# Refining a nanobody against a bacterial zinc-binding protein

The target was a zinc-binding protein from bacteria, or possibly one domain of it. The site was a largely helical surface with adjoining loops, where leucines lay among charged side chains.

Target sequence: MDKKIKVIPCSGIGKVFGLLARESVLKTVLELCPEKSETICLAYIVSGDEAVNEKIAKTRCITVDGCPKMCASKNVALAGGIVIEEIKVLDTVKEHKGKNFGSATHLDADGEVVVNEIAEKIAIIINEIN

Starting nanobody (VHH) sequence: QVQLVESGGALVQPGGSLRLSCAASGFDFERTYSRWYRQAPGKEREWVAGISSRDGYTKYEDSVKGRFTISRDDARNTVYLQMNSLKPEDTAVYYCAKVEVERGGMLTIYWGQGTQVTVSS

Structure prediction before any mutation:
């Protein structure tokens, strides 16, 4: 079983919440937990790429979804990943009422705060299980 | 075409200091993550330190915290590792790496060729 936890964001469907998901995962895997985690592009998982799905199968995964459809969680589970935690961007966004966070392509300062909060939450989970 | 060149490795006595440099060419640091790794004889390559170009966030492996400092000079496209209070267990080949976030969220990793640090009496 792969030691590194896979942290998988939704593909970001042109909405700021998708960007929040992606940027939170990037901060986690590139800054907060670079030795214990990695990410894989959800588009490759969805497309059925065999090499990518072999990397996902039977591995511990944390998913980060920007909308209630939970596309990252569902597709990772379908590829055989073990989803140990499902992170919903909207749960954190609720705590920041009245903010816009930026756009689908650029986060403002309020968006960066949300990214930091989500990334820290994921980092706590990763450090607890390793 | 990205190239990473490490320099500054040397033989030093325990307690000494070194400053490693990683000069990047063929790309800028606008959206990248720079990291230092090391590989001691007979061991796997391990992550040592990282710095984000986005917000300047730094992180260190526990055994080097307080002794090593990663920094960057965007004007020179160079990342540094200041190593103080060196110990024999810090002996390793030190590699810099640059993680570039491409369009669509894909990650590309570039590696330098390494620079030898030896800490010995």
């Amino acid at each position: 079983m792969d030691k590194k936890i896979k942290v998988i964001p939704c593909s970001g469907i042109g909405k700021v919440f998708g960007l929040l998901a992606r940027e939170s995962v990037l901060k986690t895997v590139l800054e907060l937990c670079p030795e214990k985690s990695e990410t894989i592009c959800l588009a490759y998982i969805v497309s059925g790429d065999e090499a990518v799905n072999e990397k996902i199968a039977k591995t511990r995964c944390i998913t980060v979804d920007g909308c209630p459809k939970m596309c990252a969680s569902k597709n990772v589970a379908l590829a055989g990943g073990i989803v140990i935690e499902e992170i919903k961007v909207l749960d954190t966004v609720k705590e920041h009422k009245g903010k816009n966070f930026g756009s689908a392509t650029h986060l403002d300062a309020d968006g960066e705060v949300v990214v930091n909060e989500i990334a820290e939450k994921i980092a706590i989970i990763i450090n607890e299980i390793n | 075409q990205v190239q990473l060149v490490e320099s500054g490795g040397a033989l030093v006595q325990p307690g000494g200091s070194l400053r490693l440099s990683c000069a990047a060419s063929g790309f800028d640091f606008e959206r990248t993550y720079s990291r230092w790794y090391r590989q001691a004889p007979g061991k796997e390559r391990e992550w040592v330190a990282g710095i984000s170009s986005r917000d300047g966030y730094t992180k260190y492996e526990d055994s080097v915290k307080g002794r090593f400092t990663i920094s960057r000079d965007d004007a020179r496209n160079t990342v540094y590792l200041q190593m103080n209070s060196l110990k024999p267990e810090d002996t390793a080949v030190y590699y810099c790496a640059k993680v570039e976030v491409e369009r669509g969220g894909m990650l590309t990793i570039y590696w330098g060729q390494g620079t030898q640090v030896t800490v010995s009496s």

Residues are numbered sequentially along each chain, without an antibody numbering scheme, and all replacements were in the binder. Every structure, gain and loss described here was estimated by computation, and none was measured.

## Candidate 1: Y33H and R54K

Tyr33 in CDR1 lay against target Leu30 and Glu31, while Arg54 in CDR2 formed salt bridges with target Glu23 and Glu112. Together, Y33H and R54K were predicted to destabilize the complex, so the starting design remained the running best. No reliable binding arrangement emerged. Histidine offers less nonpolar surface than tyrosine, and lysine bridges carboxylates less readily than arginine, so either could have contributed.

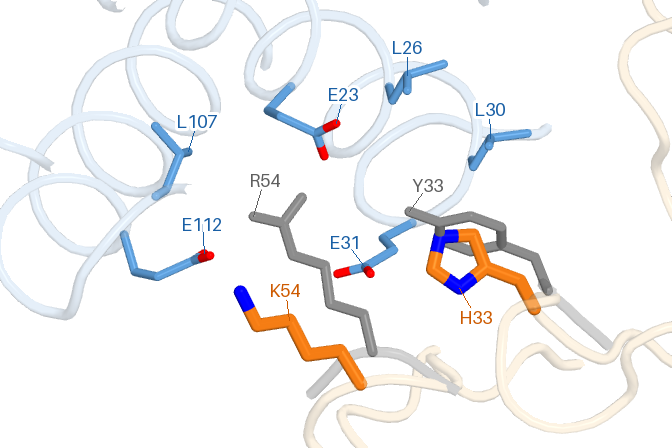
Y33H and R54K overlaid on the earlier complex near target Glu23, Leu30, Glu31 and Glu112, with old side chains gray, new ones orange and target residues blue. Throughout, dashed lines are the polar contacts of just the one model drawn; only those that persist from model to model count as bonds in the text.

## Candidate 2: S52N, D55N and M106G

In CDR2, Ser52 hydrogen-bonded to target Glu31, and Asp55 paired with target Lys27 while lying near the like charge of Glu31. Met106 in CDR3 rested on target Tyr44. The candidate was expected to be a weaker binder and was dropped. Its contacts were uncertain, but glycine may have cost nonpolar contact and loosened CDR3.

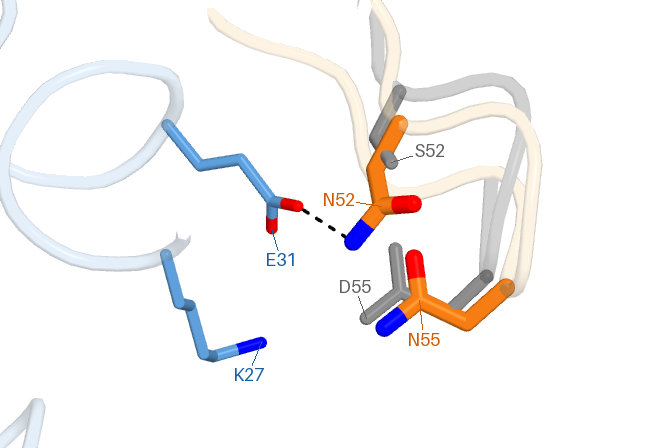
S52N and D55N beside target Lys27 and Glu31.

## Candidate 3: D55N and G105Y

D55N again removed the charge near target Lys27 and Glu31, while G105Y replaced a CDR3 glycine that grazed target Arg22. The pair was predicted to stabilize the complex and became the running best.

Asn55 hydrogen-bonded to target Glu31, and Tyr105 lay against target Arg22. The amide probably relieved repulsion, while the ring added contact surface. These gains apparently outweighed looser contact from Ser52 and Val99 and the loss of the salt bridges to target Lys27 and Glu112.

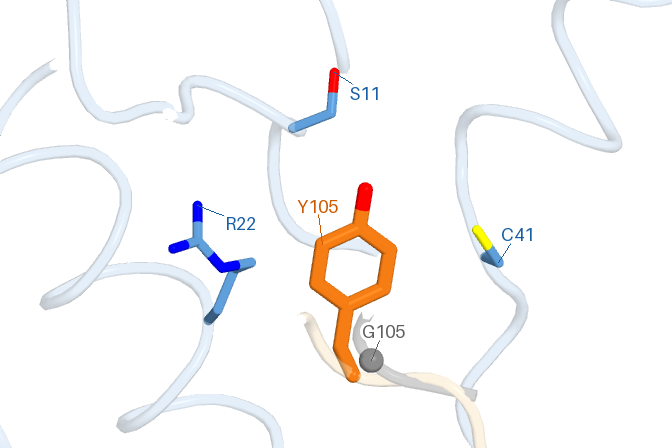
G105Y with target Ser11, Arg22 and Cys41.

## Candidate 4: R35V and S52E

Arg35 in CDR1 hydrogen-bonded to the backbone of target Val29, and Ser52 now only brushed target Glu31. Replacing both was predicted to be very harmful, and the running best stood. The binder could not be placed reliably. Valine cannot supply arginine's side-chain hydrogen bond, and Glu52 may have been repelled by target Glu31.

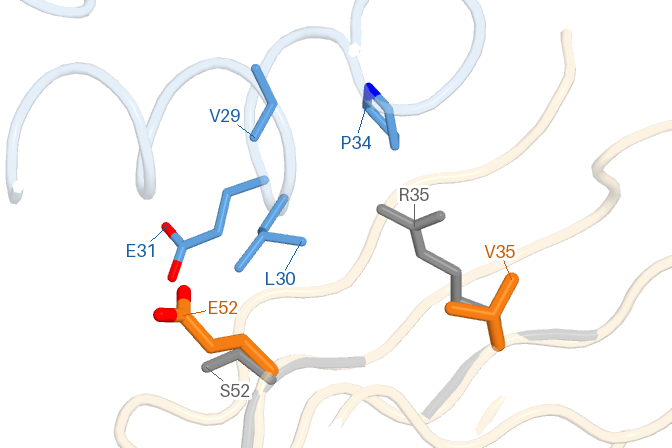
R35V and S52E overlaid on the earlier complex near target Val29, Leu30, Glu31 and Pro34.

## Candidate 5: E30D and G104D

Neither the binder's Glu30 in CDR1 nor its Gly104 in CDR3 touched the target consistently. The replacements were predicted to be helpful, and both were carried forward. Asp30 still made no lasting contact, and Asp104 only skimmed target Cys41, so the contacts did not explain the gain.

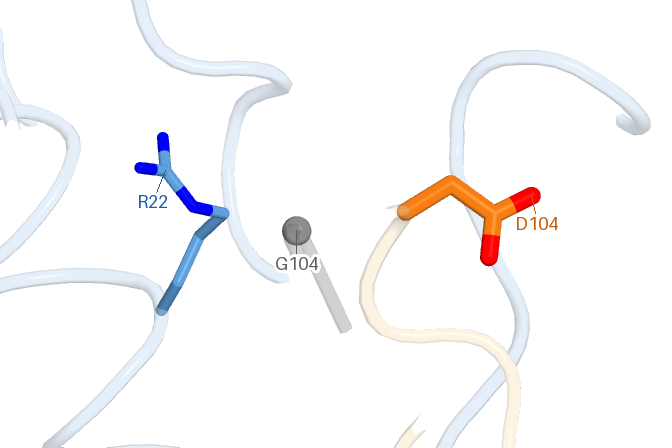
G104D shown with target Arg22.

## Candidate 6: V99L and Y105W

In CDR3, Val99 lightly touched target Leu30. Tyr105 by now lay across target Arg22, Glu23 and Leu26 and hydrogen-bonded to that glutamate. A much weaker binder was expected from these replacements, and neither was kept. The new geometry was unresolved. Tryptophan lacks tyrosine's hydroxyl and may have been too bulky, although the different branching of Leu99 could also have fitted poorly.

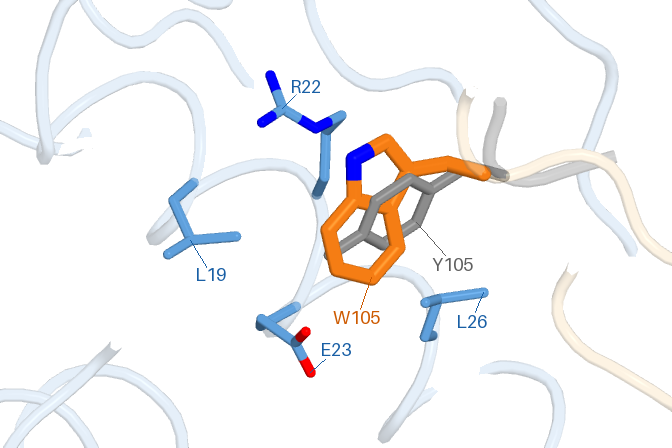
Y105W among target Leu19, Arg22, Glu23 and Leu26.

## Candidate 7: Y33W, Y57W and M106I

Tyr33 contacted target Leu30 and Glu31, Tyr57 in CDR2 leaned on the same glutamate, and Met106 met target Cys41 and Tyr44. The combination was predicted to destabilize the complex greatly and was discarded.

Trp33 retained contact with target Leu30 and hydrogen-bonded to target Glu31, which Trp57 scarcely reached. Ile106 still met target Tyr44. Elsewhere, Tyr105 gained target Leu19, but the binder's Leu107 lost target Leu30. The larger rings may have shifted the fit at a cost that the new contacts could not repay.

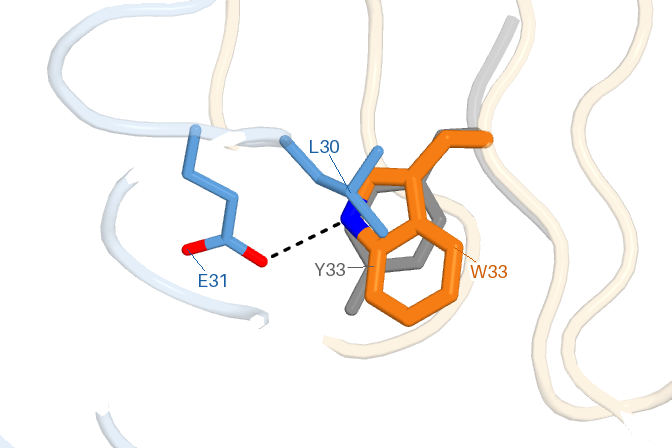
Y33W beside target Leu30 and Glu31.

## Candidate 8: S52W and N55F

In the current model of the running best, Ser52 hydrogen-bonded to target Glu31, while Asn55 made only glancing contact with it. The aromatic replacements were predicted to be very harmful and were not adopted. No dependable arrangement was found, but large rings plausibly crowded the carboxylate and deprived it of polar partners.

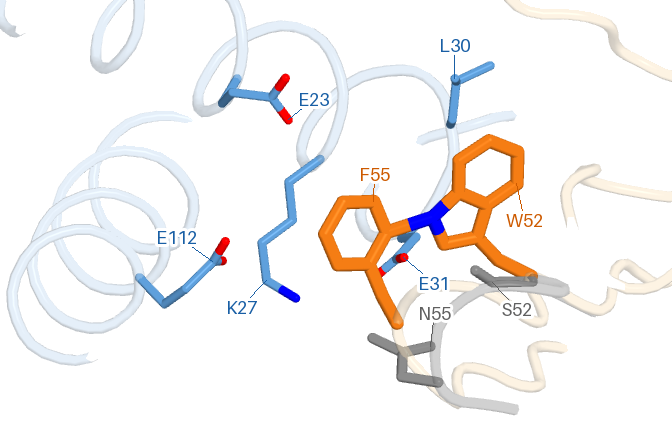
S52W and N55F overlaid on the earlier complex near target Lys27, Leu30 and Glu31.

## Candidate 9: Y33S, R54S and V101I

Tyr33 covered target Leu30 and Glu31, Arg54 paired with target Glu23, and Val101 in CDR3 touched target Leu26. This candidate was expected to bind far more weakly than the running best, which stayed in place. Its interface could not be defined. The serines probably gave up both nonpolar contact and charge attraction, obscuring any effect of Ile101.

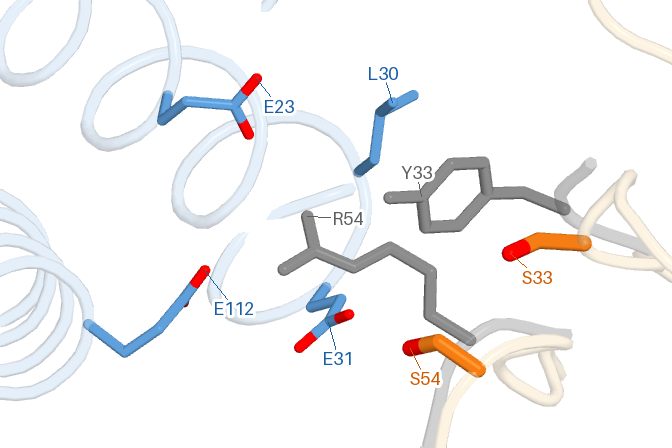
Y33S and R54S overlaid on the earlier complex near target Glu23, Leu30, Glu31 and Glu112.

## Candidate 10: D30E, Y105P and M106I

Asp30 had no regular target partner, Tyr105 spanned target Arg22, Glu23 and Leu26, and Met106 adjoined target Cys41 and Tyr44. Strong destabilization was predicted, and the set was rejected. Although no trustworthy structure resulted, proline was a likely cause, since it removes the aromatic ring and hydroxyl while constraining the loop backbone.

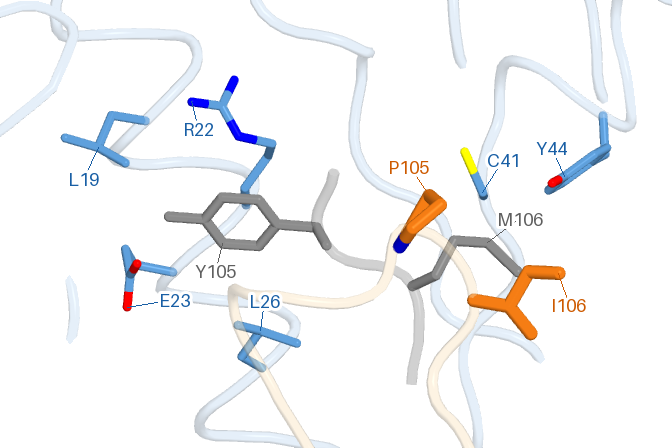
Y105P and M106I overlaid on the earlier complex near target Arg22, Glu23, Leu26, Cys41 and Tyr44.

## Candidate 11: R31I, Y57N and M106N

Arg31 in CDR1 formed a salt bridge with target Glu23, Tyr57 lay on target Glu31, and Met106 contacted target Cys41 and Tyr44. The replacements were predicted to do considerable harm, leaving the running best unchanged. New contacts could not be assigned. Isoleucine cannot form the salt bridge, and the small, polar asparagines probably covered less of the target.

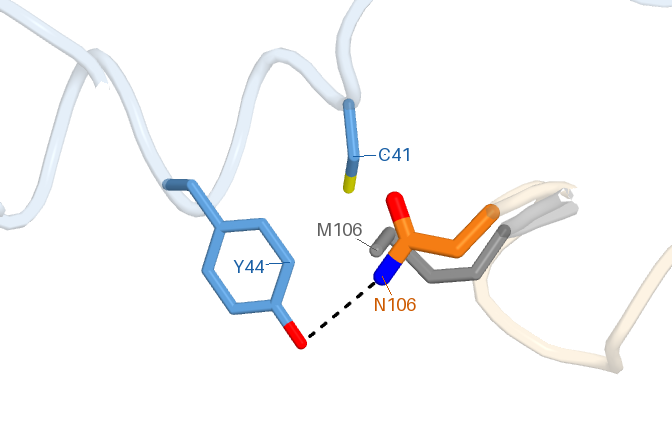
M106N beside target Cys41 and Tyr44.

## Candidate 12: Y33I, R54K and L107H

Tyr33 met target Leu30 and Glu31, and Arg54 paired with target Glu23. The binder's Leu107, in CDR3, nestled against target Leu30 and Thr39. Expected to be a far weaker binder, the candidate was set aside. Its placement was doubtful, but removing a ring and introducing polar histidine may have disrupted the nonpolar cluster around target Leu30.

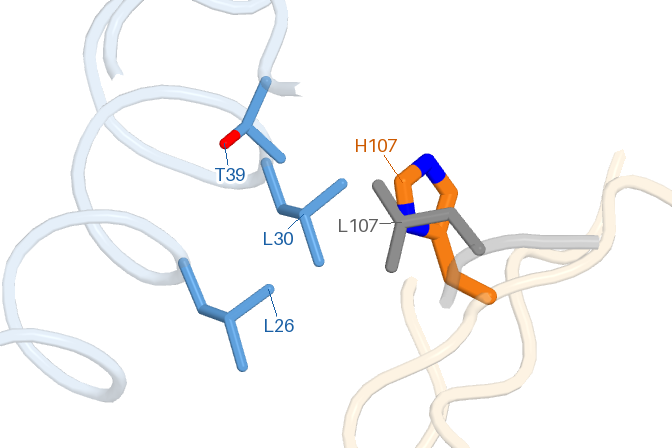
L107H with target Leu26, Leu30 and Thr39.

## Candidate 13: R54Y and N55R

Arg54 was salt-bridged to target Glu23, and Asn55 sat at the edge of target Glu31. These CDR2 replacements were predicted to destabilize the complex severely and were not kept.

Tyr54 hydrogen-bonded to target Glu112, and Arg55 formed a salt bridge with it but approached the positive target Lys27. Tyr105 gained target Leu19, whereas the binder's Leu107 lost target Leu30 and Thr39. Repulsion, the lost original salt bridge and reduced nonpolar contact probably outweighed the new bonds.

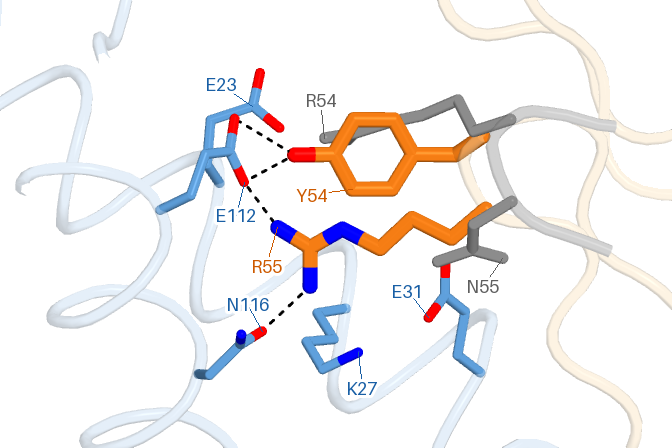
R54Y and N55R among target Glu23, Lys27, Glu31 and Glu112.

## Candidate 14: R31N, Y33R and Y105F

Target Glu23 received a salt bridge from Arg31 and a hydrogen bond from Tyr105, while Tyr33 rested on target Leu30 and Glu31. Much weaker binding was predicted, so the running best was retained. No clear binding mode emerged. The replacements removed a charge and a hydroxyl that had served target Glu23 and may have placed a charge against target Leu30, any of which could have mattered.

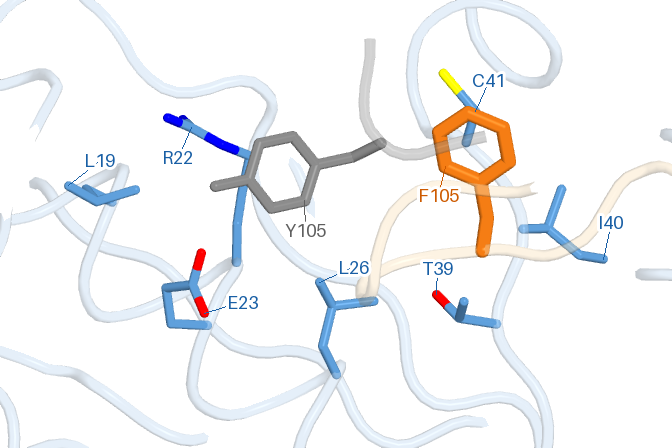
Y105F overlaid on the earlier complex near target Leu19, Arg22, Glu23 and Leu26.

## Candidate 15: D28T, V99I and M106I

Asp28 in CDR1 made no persistent target contact, Val99 just reached target Leu30, and Met106 lay against target Cys41 and Tyr44. The set was predicted to be helpful and became the running best.

Ile99 settled against target Leu30, Ile106 only grazed target Tyr44, and Thr28 remained without a partner. Arg35 gained target Pro34, while Val101 lost target Leu26. Isoleucine at 99 may have filled space while preserving valine's branching near the backbone, which the leucine of candidate 6 lacked, though neither was tested alone.

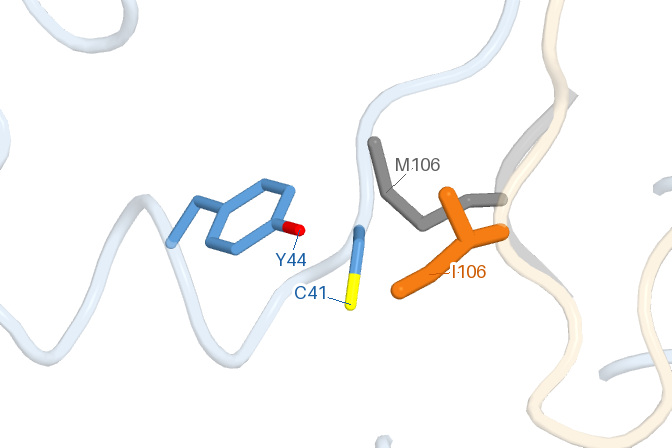
M106I beside target Cys41 and Tyr44.

## Candidate 16: S52N and S53N

Ser52 was only marginally in contact with target Glu31, and its CDR2 neighbor Ser53 had no steady partner on the target. The replacements were predicted to stabilize the complex, and both were kept.

Asn52 hydrogen-bonded to target Glu31, while Asn55 lost its bond to that residue. Asn53 made no lasting contact, and Val101 regained target Leu26. The longer amide at 52 may have reached the carboxylate more easily. S52N had also appeared in candidate 2, whose predicted loss may therefore have come from M106G or from the different surrounding sequence.

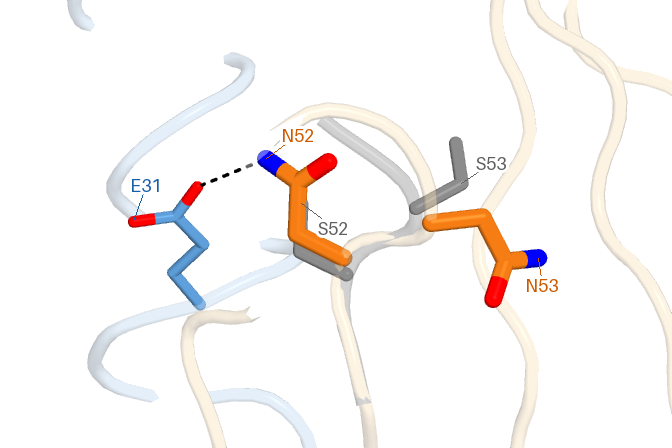
S52N and S53N with target Glu31.

## The final design

Candidate 16 was the best overall and was expected to be a much stronger binder than the starting nanobody. It carried D28T, E30D, S52N, S53N, D55N, V99I, G104D, G105Y and M106I, and its interface was modelled with confidence.

Final sequence: QVQLVESGGALVQPGGSLRLSCAASGFTFDRTYSRWYRQAPGKEREWVAGINNRNGYTKYEDSVKGRFTISRDDARNTVYLQMNSLKPEDTAVYYCAKIEVERDYILTIYWGQGTQVTVSS

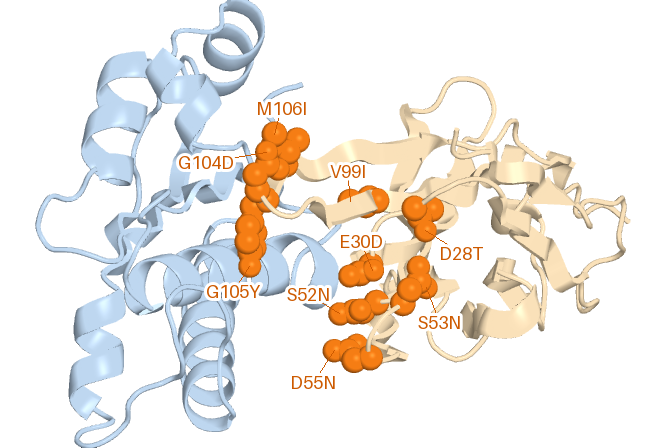
The final complex, with the target pale blue, the binder pale orange and side chains that differ from the start as orange spheres.

## What the target wants from a binder

The predictions favored closely fitted nonpolar side chains over the target's helical leucines. Binder Tyr33, Ile99 and Leu107 covered target Leu30, while binder Val101, Tyr105 and Leu107 covered target Leu26. Tyrosine suited position 105, probably because it also reached target Leu19 and Arg22 while hydrogen-bonding to target Glu23.

Around this patch, the favored design gave target Glu23 a positive partner in Arg31. It met target Glu31 with a small, neutral hydrogen-bond donor, Asn52, and the ring of Tyr57, with position 55 uncharged. Arg35 bonded to the backbone of target Val29 and joined framework Trp47 and CDR2 Lys59 around target Pro34.

The predictions disfavored sets that put bulky rings or added negative charge near target Glu31, placed positive charge near target Lys27, or introduced glycine or polar residues at binder positions 106 and 107. Sets replacing Arg31, Tyr33, Arg35, Arg54, Tyr57 or Tyr105 also fared worse, although Arg54 was not among the final contacts. Because replacements always came in groups, these preferences for individual positions remain inferences.